The target was an HTH araC/xylS-type domain-containing protein from Hydrocarboniphaga effusa.

Target sequence: MNRLDGDPGASVAASRRASGTSLRMLEARAFIEAHFTHPITPTRIARHVGLATPLLNREFQRAFGESPRQVLMNCRMRAAHDRLADGTPTTEVALQVGYHSDRTFAADYRKWLSAAQ

Starting nanobody, numbered sequentially along the chain: QVQLVESGGGLVQAGDSLRLSCAASGRTDGTVAAGWFRQALGKEREFVAVIFLGSGKTYYTDSVKGRFTISRDNAKNTVYLQMNSLKPEDTAVYYCARYIYEPPGSGSLGRGYDYWGQGTQVTVSS

The predicted pose of the binder on its target:
Amino acid sequence: MNRLDGDPGASVAASRRASGTSLRMLEARAFIEAHFTHPITPTRIARHVGLATPLLNREFQRAFGESPRQVLMNCRMRAAHDRLADGTPTTEVALQVGYHSDRTFAADYRKWLSAAQ
Amino acid sequence: QVQLVESGGGLVQAGDSLRLSCAASGRTDGTVAAGWFRQALGKEREFVAVIFLGSGKTYYTDSVKGRFTISRDNAKNTVYLQMNSLKPEDTAVYYCARYIYEPPGSGSLGRGYDYWGQGTQVTVSS
Repeated sequence: MNRLDGDPGASVAASRRASGTSLRMLEARAFIEAHFTHPITPTRIARHVGLATPLLNREFQRAFGESPRQVLMNCRMRAAHDRLADGTPTTEVALQVGYHSDRTFAADYRKWLSAAQ
Repeated sequence: QVQLVESGGGLVQAGDSLRLSCAASGRTDGTVAAGWFRQALGKEREFVAVIFLGSGKTYYTDSVKGRFTISRDNAKNTVYLQMNSLKPEDTAVYYCARYIYEPPGSGSLGRGYDYWGQGTQVTVSS
């Protein structure tokens, strides 16, 4: 049993009640929203909830209307937007939200801003 | 630790409205999602509604869409479930839950924990 369960009874109950796809999808999304600054991938997310990656991708899209990658990027861009508004320099923001390339960050952020209009 | 206390349950008639509240106390920073589940007599606990606190996105099980609304009041550390157009099939014990992650310094990726309230009975008579 890994440390994610701080309270073993609660963790086991959540896993058992999440044996259906909807609760595993809720847990997968919570994992993304908690860890979006880290280099998580669909494979890592799938492993967290005990699913094969293709099954995660399919069921996640069905549950939320977005892919795991889309949710991850949106979390990063929302956090980046807030930090830029607070005056944090772009190069620092990119790293803080999990980007390794300033150029890639800037491109994704411009795209995200355009879609928000 | 975290304590969740539901309130607002009771006996109502079909068509009535009811609002459940879930007040949280203790260390709730790091909450990623808060939600409601229900368990009818003789059935497994089922998902009802969730709000993801970062994005503000909400999701509902199909049978309650358009009738139930989840919301939050961050100042009161409270999550609500507004239940409109109640049906006898909504009769259940309603549980609130929070999914909370540790700060990043606790391990390679902070640990997640689920916390549950003790439940509040909602009974809808026909």

Every structure and every effect on binding described here was predicted by computation, and none was measured.

## Step 1: Position 111

Lysine in place of Arg111, in the binder's CDR3, was predicted to weaken binding greatly. The arginine had sat near the like charge of target Arg3, while the lysine found no stable partner. The binder shifted, and its framework Phe37 gained contact with target Leu26. Since the mutation kept the positive charge, arginine's flat guanidinium group may have mattered, although the contacts did not explain so large a loss.

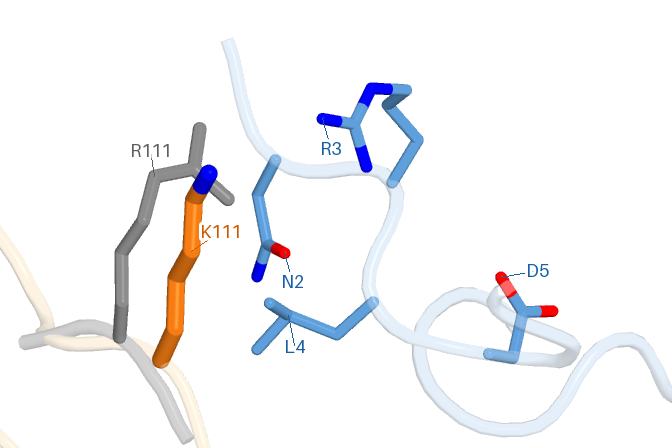
Lysine in place of Arg111 near target Arg3 and Leu4, with the old side chain gray, the new one orange and target residues blue. Dashes in these pictures mark polar contacts in a single prediction; only those that persist from model to model count as bonds in the text.

## Step 2: Positions 106 and 110

With proline in place of Ser106 and serine in place of Gly110, both in CDR3, predicted affinity fell sharply. Position 106 made no lasting contact in either form. Gly110 had hydrogen-bonded to target His35 through its backbone, and the serine also bonded to His35, but the pose moved and binder Tyr101 lost its hydrogen bond to target His48. Both mutations restrict the backbone, so either could have disturbed the loop.

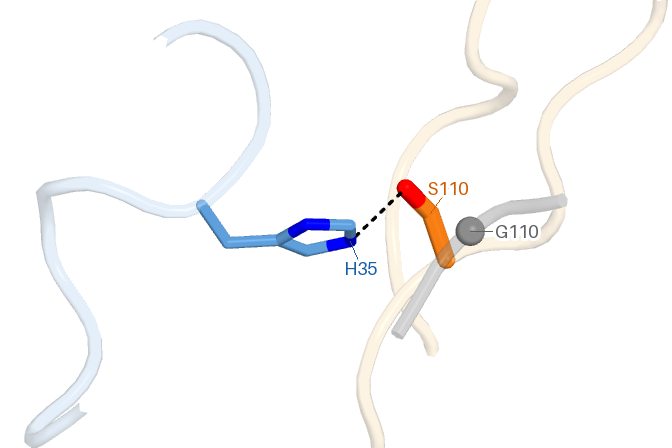
Serine in place of Gly110, beside target His35.

## Step 3: Positions 52 and 108

Tyrosine in place of Phe52 in CDR2, together with lysine in place of Ser108 in CDR3, was expected to hurt badly. Phe52 had lain against Leu26, Arg29, Ala30 and Glu33 on a target helix, and Ser108 had just grazed target His38. The variant could not be placed reliably, so its contacts were unknown. A hydroxyl may have fitted poorly against the helix, but the lysine could equally have been responsible.

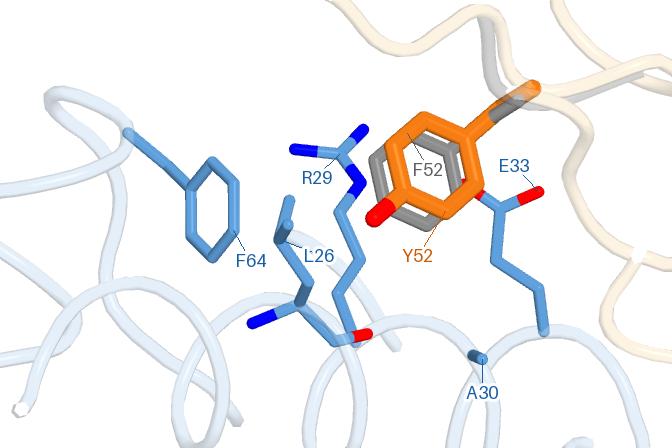
Tyrosine in place of Phe52, laid onto the earlier design's pose near target Leu26, Arg29, Ala30 and Glu33.

## Step 4: Position 104

Computed binding went down steeply with glycine in place of Pro104. This CDR3 proline had no consistent contact with the target, yet without it no dependable pose emerged. Proline limits backbone motion and glycine frees it, so the proline may have helped hold the loop in a shape suited to the target.

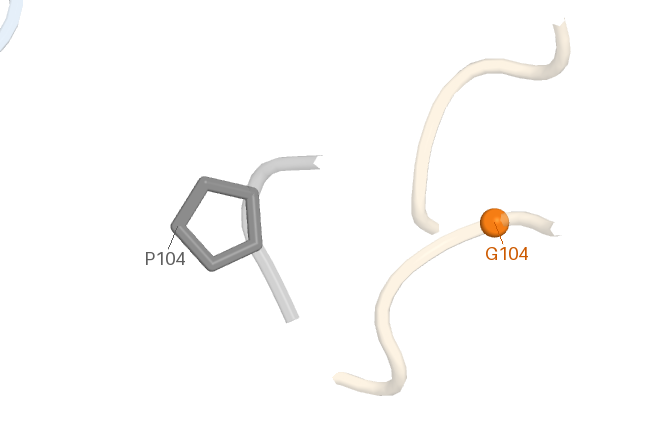
Glycine in place of Pro104, laid onto the earlier design's pose, with no target residue close enough to show.

## Step 5: Position 110

For threonine in place of Gly110, the predicted effect was strongly negative. Threonine kept the backbone hydrogen bond to target His35 and added a side-chain bond to it. However, the binder moved, and its neighboring Leu109 came away from target Phe31. A branched side chain was perhaps too bulky here, costing more in packing than the added bond returned.

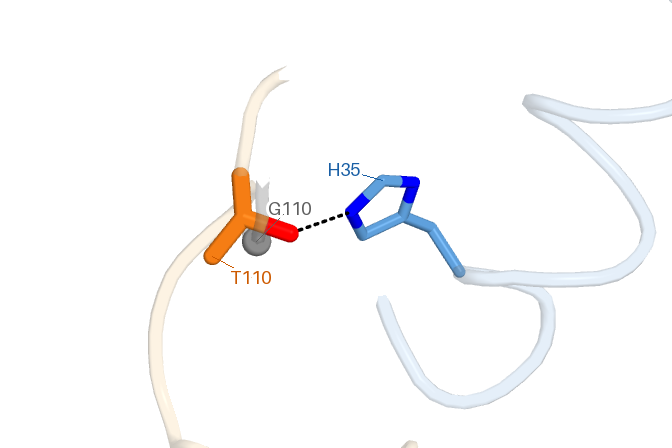
Threonine in place of Gly110, beside target His35.

## Step 6: Positions 110 and 114

Serine in place of Gly110, combined with leucine in place of Asp114 in CDR3, was predicted to strengthen binding. The serine held target His35 through both backbone and side chain. Asp114 had brushed target Ser11, whereas the leucine lightly touched target Leu4 and Leu23, plausibly better company for a nonpolar side chain. Binder Tyr101 exchanged its hydrogen bond to target His48 for one to the backbone of target Phe31.

Neither mutation could be credited alone. The contrast with step 2 suggested that the proline had done the harm there, or that the leucine supplied the gain here. Both mutations entered the parent sequence, the best design so far and the basis for the next comparison.

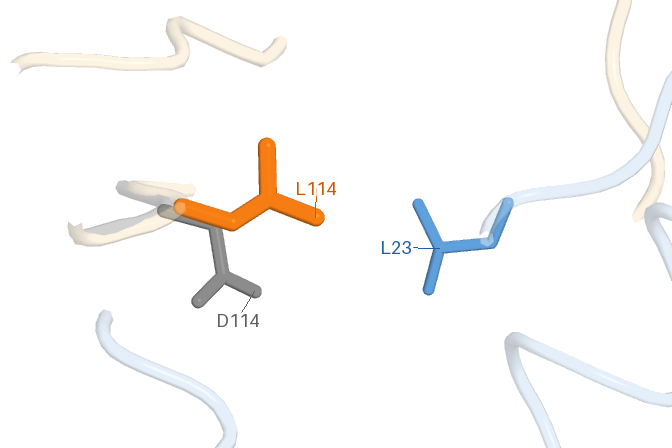
Leucine in place of Asp114 near target Leu23, with the old binder laid onto the new pose.

## Step 7: Position 53

Predicted affinity rose with valine in place of Leu53 in CDR2. Neither residue made steady contact with the target, so the effect was probably indirect. Binder Tyr99 gained packing against target Leu26, while binder Tyr101 lost both its packing and its hydrogen bond with target Phe31. These changes did not clearly account for the gain. Val53 was carried forward.

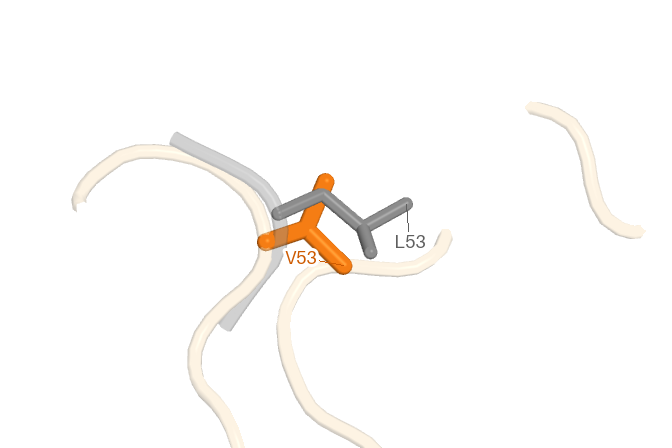
Valine in place of Leu53, with no target residue near enough to draw.

## Step 8: Position 103

Serine in place of Pro103 was expected to hurt binding. This CDR3 position had no regular partner on the target before or after, so the contacts offered no explanation. As with the adjacent Pro104, the proline may have served to stiffen the loop, and it stayed in the parent sequence.

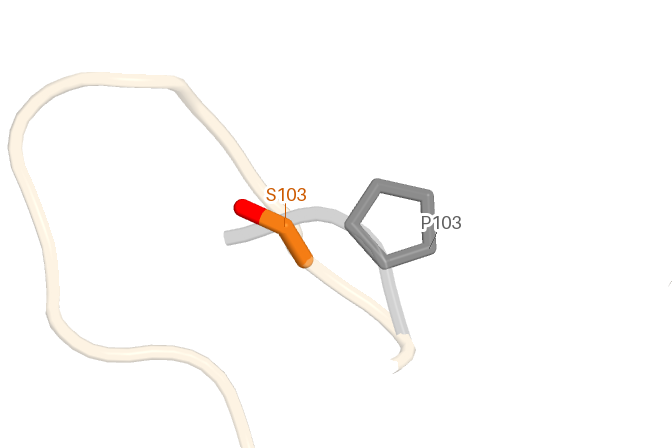
Serine in place of Pro103, with no target residue within drawing range.

## Step 9: Position 55

With aspartate in place of Ser55 in CDR2, computed binding went up. In the parent sequence, the serine had only skimmed target Arg29, Glu33 and Arg78. The aspartate formed salt bridges with both arginines and packed against Arg78, which probably outweighed the like charge of nearby Glu33.

Elsewhere, binder Ser108 gained a backbone hydrogen bond to target His38, binder Arg111 settled against target Arg3 despite their shared charge, and binder Phe52 lost contact with target Glu33. Asp55 joined the parent sequence.

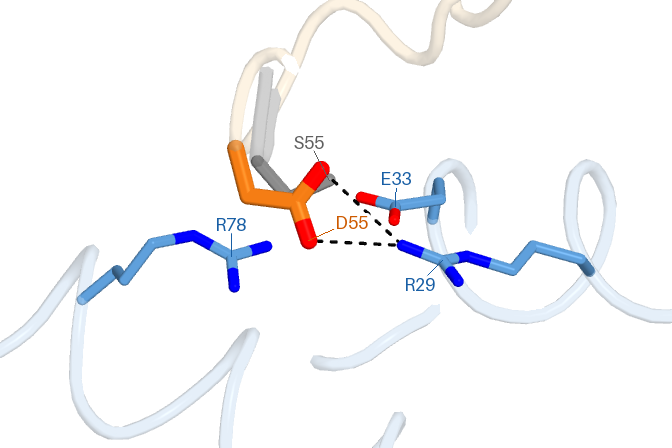
Aspartate in place of Ser55, among target Arg29, Glu33 and Arg78.

## Step 10: Positions 52 and 106

The predicted effect of leucine in place of Phe52, together with alanine in place of Ser106, was negative. The phenylalanine had covered target Leu26, Arg29 and Phe64, but the smaller leucine reached only Arg29. Position 106 remained without a stable contact. Lost hydrophobic packing was the likelier cause, although the mutations were not tested separately.

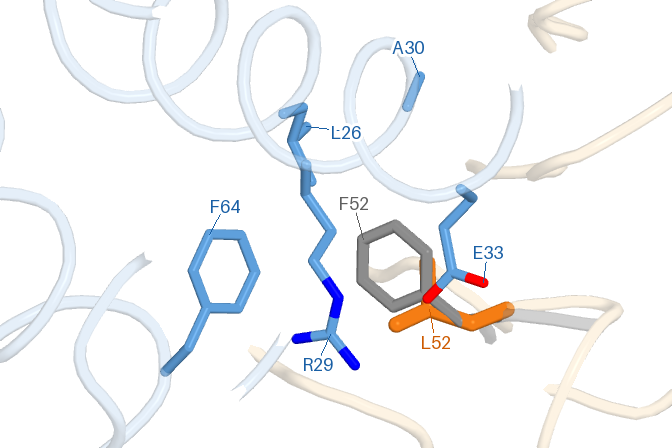
Leucine in place of Phe52, facing target Leu26, Arg29 and Phe64.

## Step 11: Position 99

Leucine in place of Tyr99 in CDR3 left predicted affinity about the same. It kept the tyrosine's contacts with target Leu4, Leu26 and Ala30 and gave up Glu27. Meanwhile, binder Tyr101 regained target Phe31 and His48, and binder Arg111 formed a salt bridge with target Asp5. The aromatic ring appeared dispensable, but with no gain from replacing it, Tyr99 was retained.

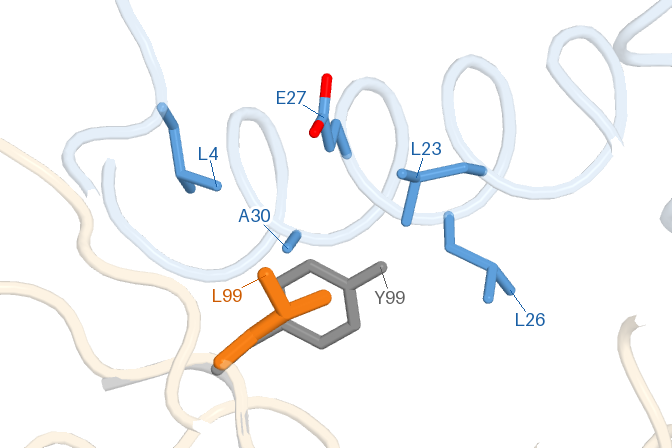
Leucine in place of Tyr99, near target Leu4, Leu26, Glu27 and Ala30.

## Step 12: Position 113

Computed binding was essentially unchanged by tryptophan in place of Tyr113 in CDR3. The tyrosine had rested on Met1 and Arg3 in the target's N-terminal loop, and the tryptophan rested on target Arg3 and Asp7. Either ring could apparently lie against the arginine, a common pairing for aromatic side chains. The parent sequence kept tyrosine.

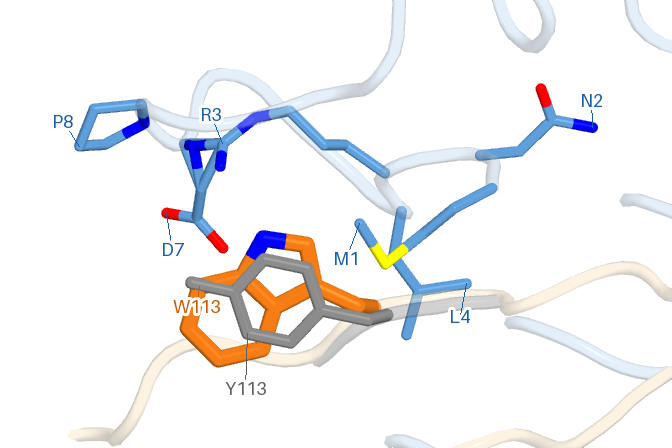
Tryptophan in place of Tyr113, near target Met1, Arg3 and Asp7.

## Step 13: Positions 104 and 113

Glycine in place of Pro104, paired with glutamine in place of Tyr113, was predicted to weaken binding. The proline's faint contact with target His38 disappeared, and the glutamine only grazed target Pro8 where the tyrosine had covered Met1 and Arg3.

The pose shifted, breaking the hydrogen bonds from binder Ser108 to target His38 and from the side chain of binder Ser110 to target His35. Binder Tyr99 traded packing on target Leu26 for a hydrogen bond to target Glu27, and binder Tyr101 regained target Phe31. The glycine had been costly alone in step 4, but the missing ring may also have contributed.

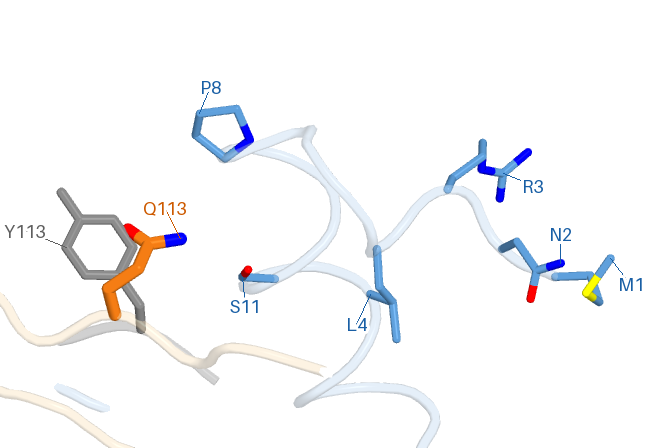
Glutamine in place of Tyr113, near target Met1, Arg3 and Pro8.

## Step 14: Position 112

Predicted affinity fell with aspartate in place of Gly112 in CDR3. The glycine had made a backbone-to-backbone hydrogen bond with target Leu4, whereas the aspartate bonded to target His35. As the binder moved, its Tyr101, Ser108 and Leu109 lost contacts with target Ala30, His38 and Phe31, respectively. The absence of a side chain had probably allowed the backbones to approach closely.

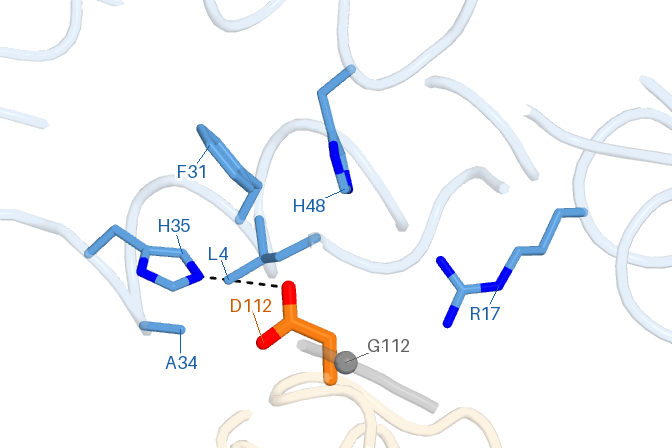
Aspartate in place of Gly112, with target Leu4, Phe31 and His35.

## Step 15: Position 99

Serine in place of Tyr99 had no appreciable effect on computed binding. The tyrosine's packing against target Leu4, Leu26, Glu27 and Ala30 shrank to a light touch on Ala30, while binder Leu114 came to rest on target Leu23, perhaps compensating. Together with step 11, this suggested that position 99 contributed less than its contacts implied. The serine was not adopted.

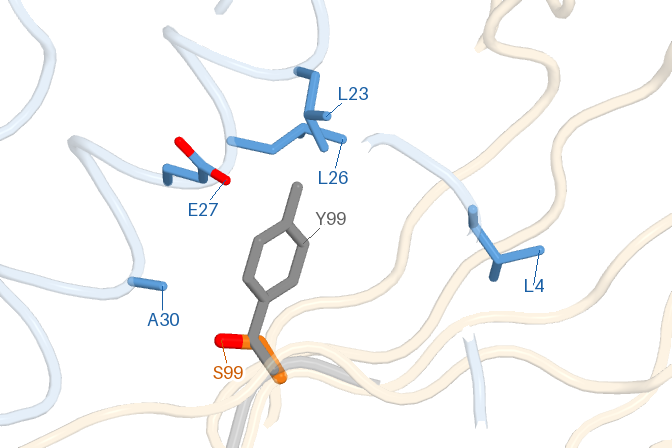
Serine in place of Tyr99, near target Leu4, Leu26, Glu27 and Ala30.

## Step 16: Positions 52 and 113

Leucine in place of Phe52, with glutamine in place of Tyr113, was expected to hurt severely. The leucine again kept target Arg29 and lost Leu26 and Phe64, and the glutamine held none of the tyrosine's contacts. Binder Phe37 left target Leu26, binder Ser108 lost its bond to target His38, and binder Arg111 moved away from target Arg3, although binder Tyr101 recovered target Phe31 and His48. The loss exceeded those of steps 10 and 13, consistent with two separate parts of the interface loosening at once.

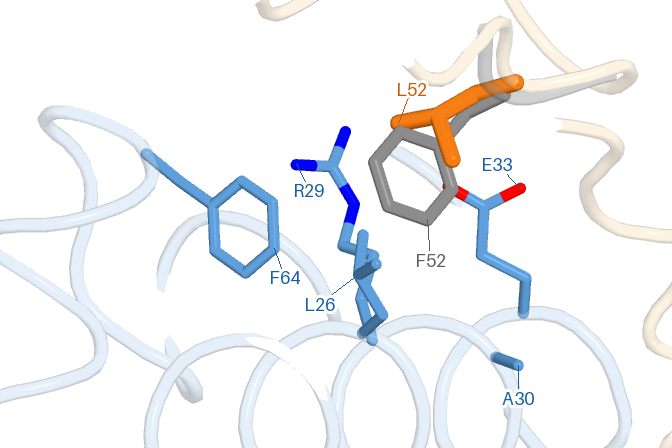
Leucine in place of Phe52, beside target Leu26, Arg29 and Phe64.

## Step 17: Position 55

Computed binding went far down with phenylalanine in place of Asp55. The ring packed against target Cys75 and Arg78 but could not replace the salt bridges to Arg29 and Arg78. The pose shifted, and binder Gly54 lost its backbone hydrogen bond to target Arg78. Binder Phe52 took up contact with target Glu33 as binder Val32 lost it, and binder Arg111 drew away from target Arg3. With aspartate outperforming both serine and phenylalanine, negative charge seemed to be what this site rewarded.

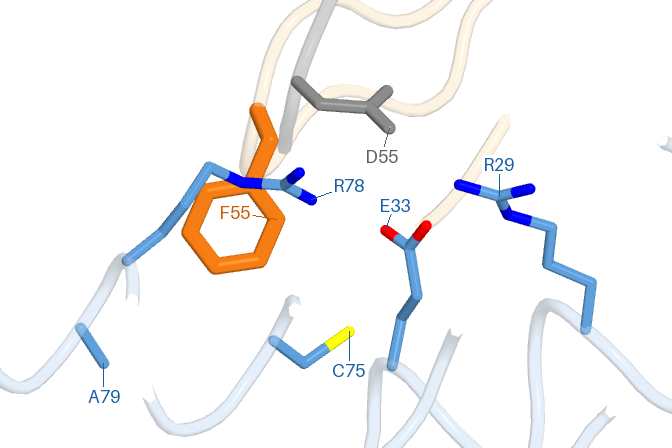
Phenylalanine in place of Asp55, among target Arg29, Cys75 and Arg78.

## The resulting design

The best design was the parent sequence established in step 9, with valine in place of Leu53, aspartate in place of Ser55, serine in place of Gly110 and leucine in place of Asp114. Its predicted binding was far stronger than that of the starting nanobody, and its interface was modelled with confidence.

Final sequence: QVQLVESGGGLVQAGDSLRLSCAASGRTDGTVAAGWFRQALGKEREFVAVIFVGDGKTYYTDSVKGRFTISRDNAKNTVYLQMNSLKPEDTAVYYCARYIYEPPGSGSLSRGYLYWGQGTQVTVSS

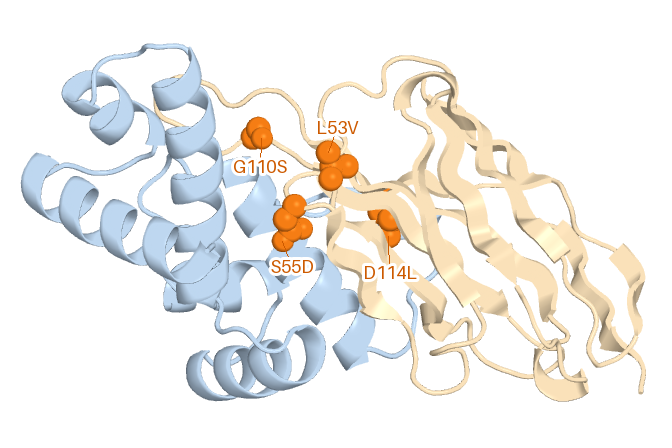
The whole final complex, with the target pale blue, the binder pale orange and the side chains that differ from the start as orange spheres.

The predictions favored hydrophobic cover for the target helix bearing Leu23, Leu26 and Ala30. Binder Val32, Phe37, Phe47, Val50 and Phe52 supplied it, though of these only Phe52 was varied, and always alongside another mutation. Beside this patch, they favored an acidic residue at binder position 55 to engage target Arg29 and Arg78. The untested binder Lys57 and Tyr59 met target Glu66 and Arg29, respectively.

In CDR3, the preferred arrangement set Tyr101 and Leu109 against the region around target His35, with a small serine at 110 bonding to that histidine. Along the target's N-terminal loop, it used arginine at binder position 111, glycine at 112, an aromatic ring at 113 and leucine at 114, which in the final model packed on target Leu4 and paired its backbone with target Asn2. Binder position 99 was permissive.

Away from the contacts, the predictions favored valine at binder position 53 and prolines at 103 and 104. They argued against phenylalanine at 55, threonine at 110, lysine at 111 and aspartate at 112, and every variant that replaced Phe52 or put glutamine at 113 also had lower predicted affinity.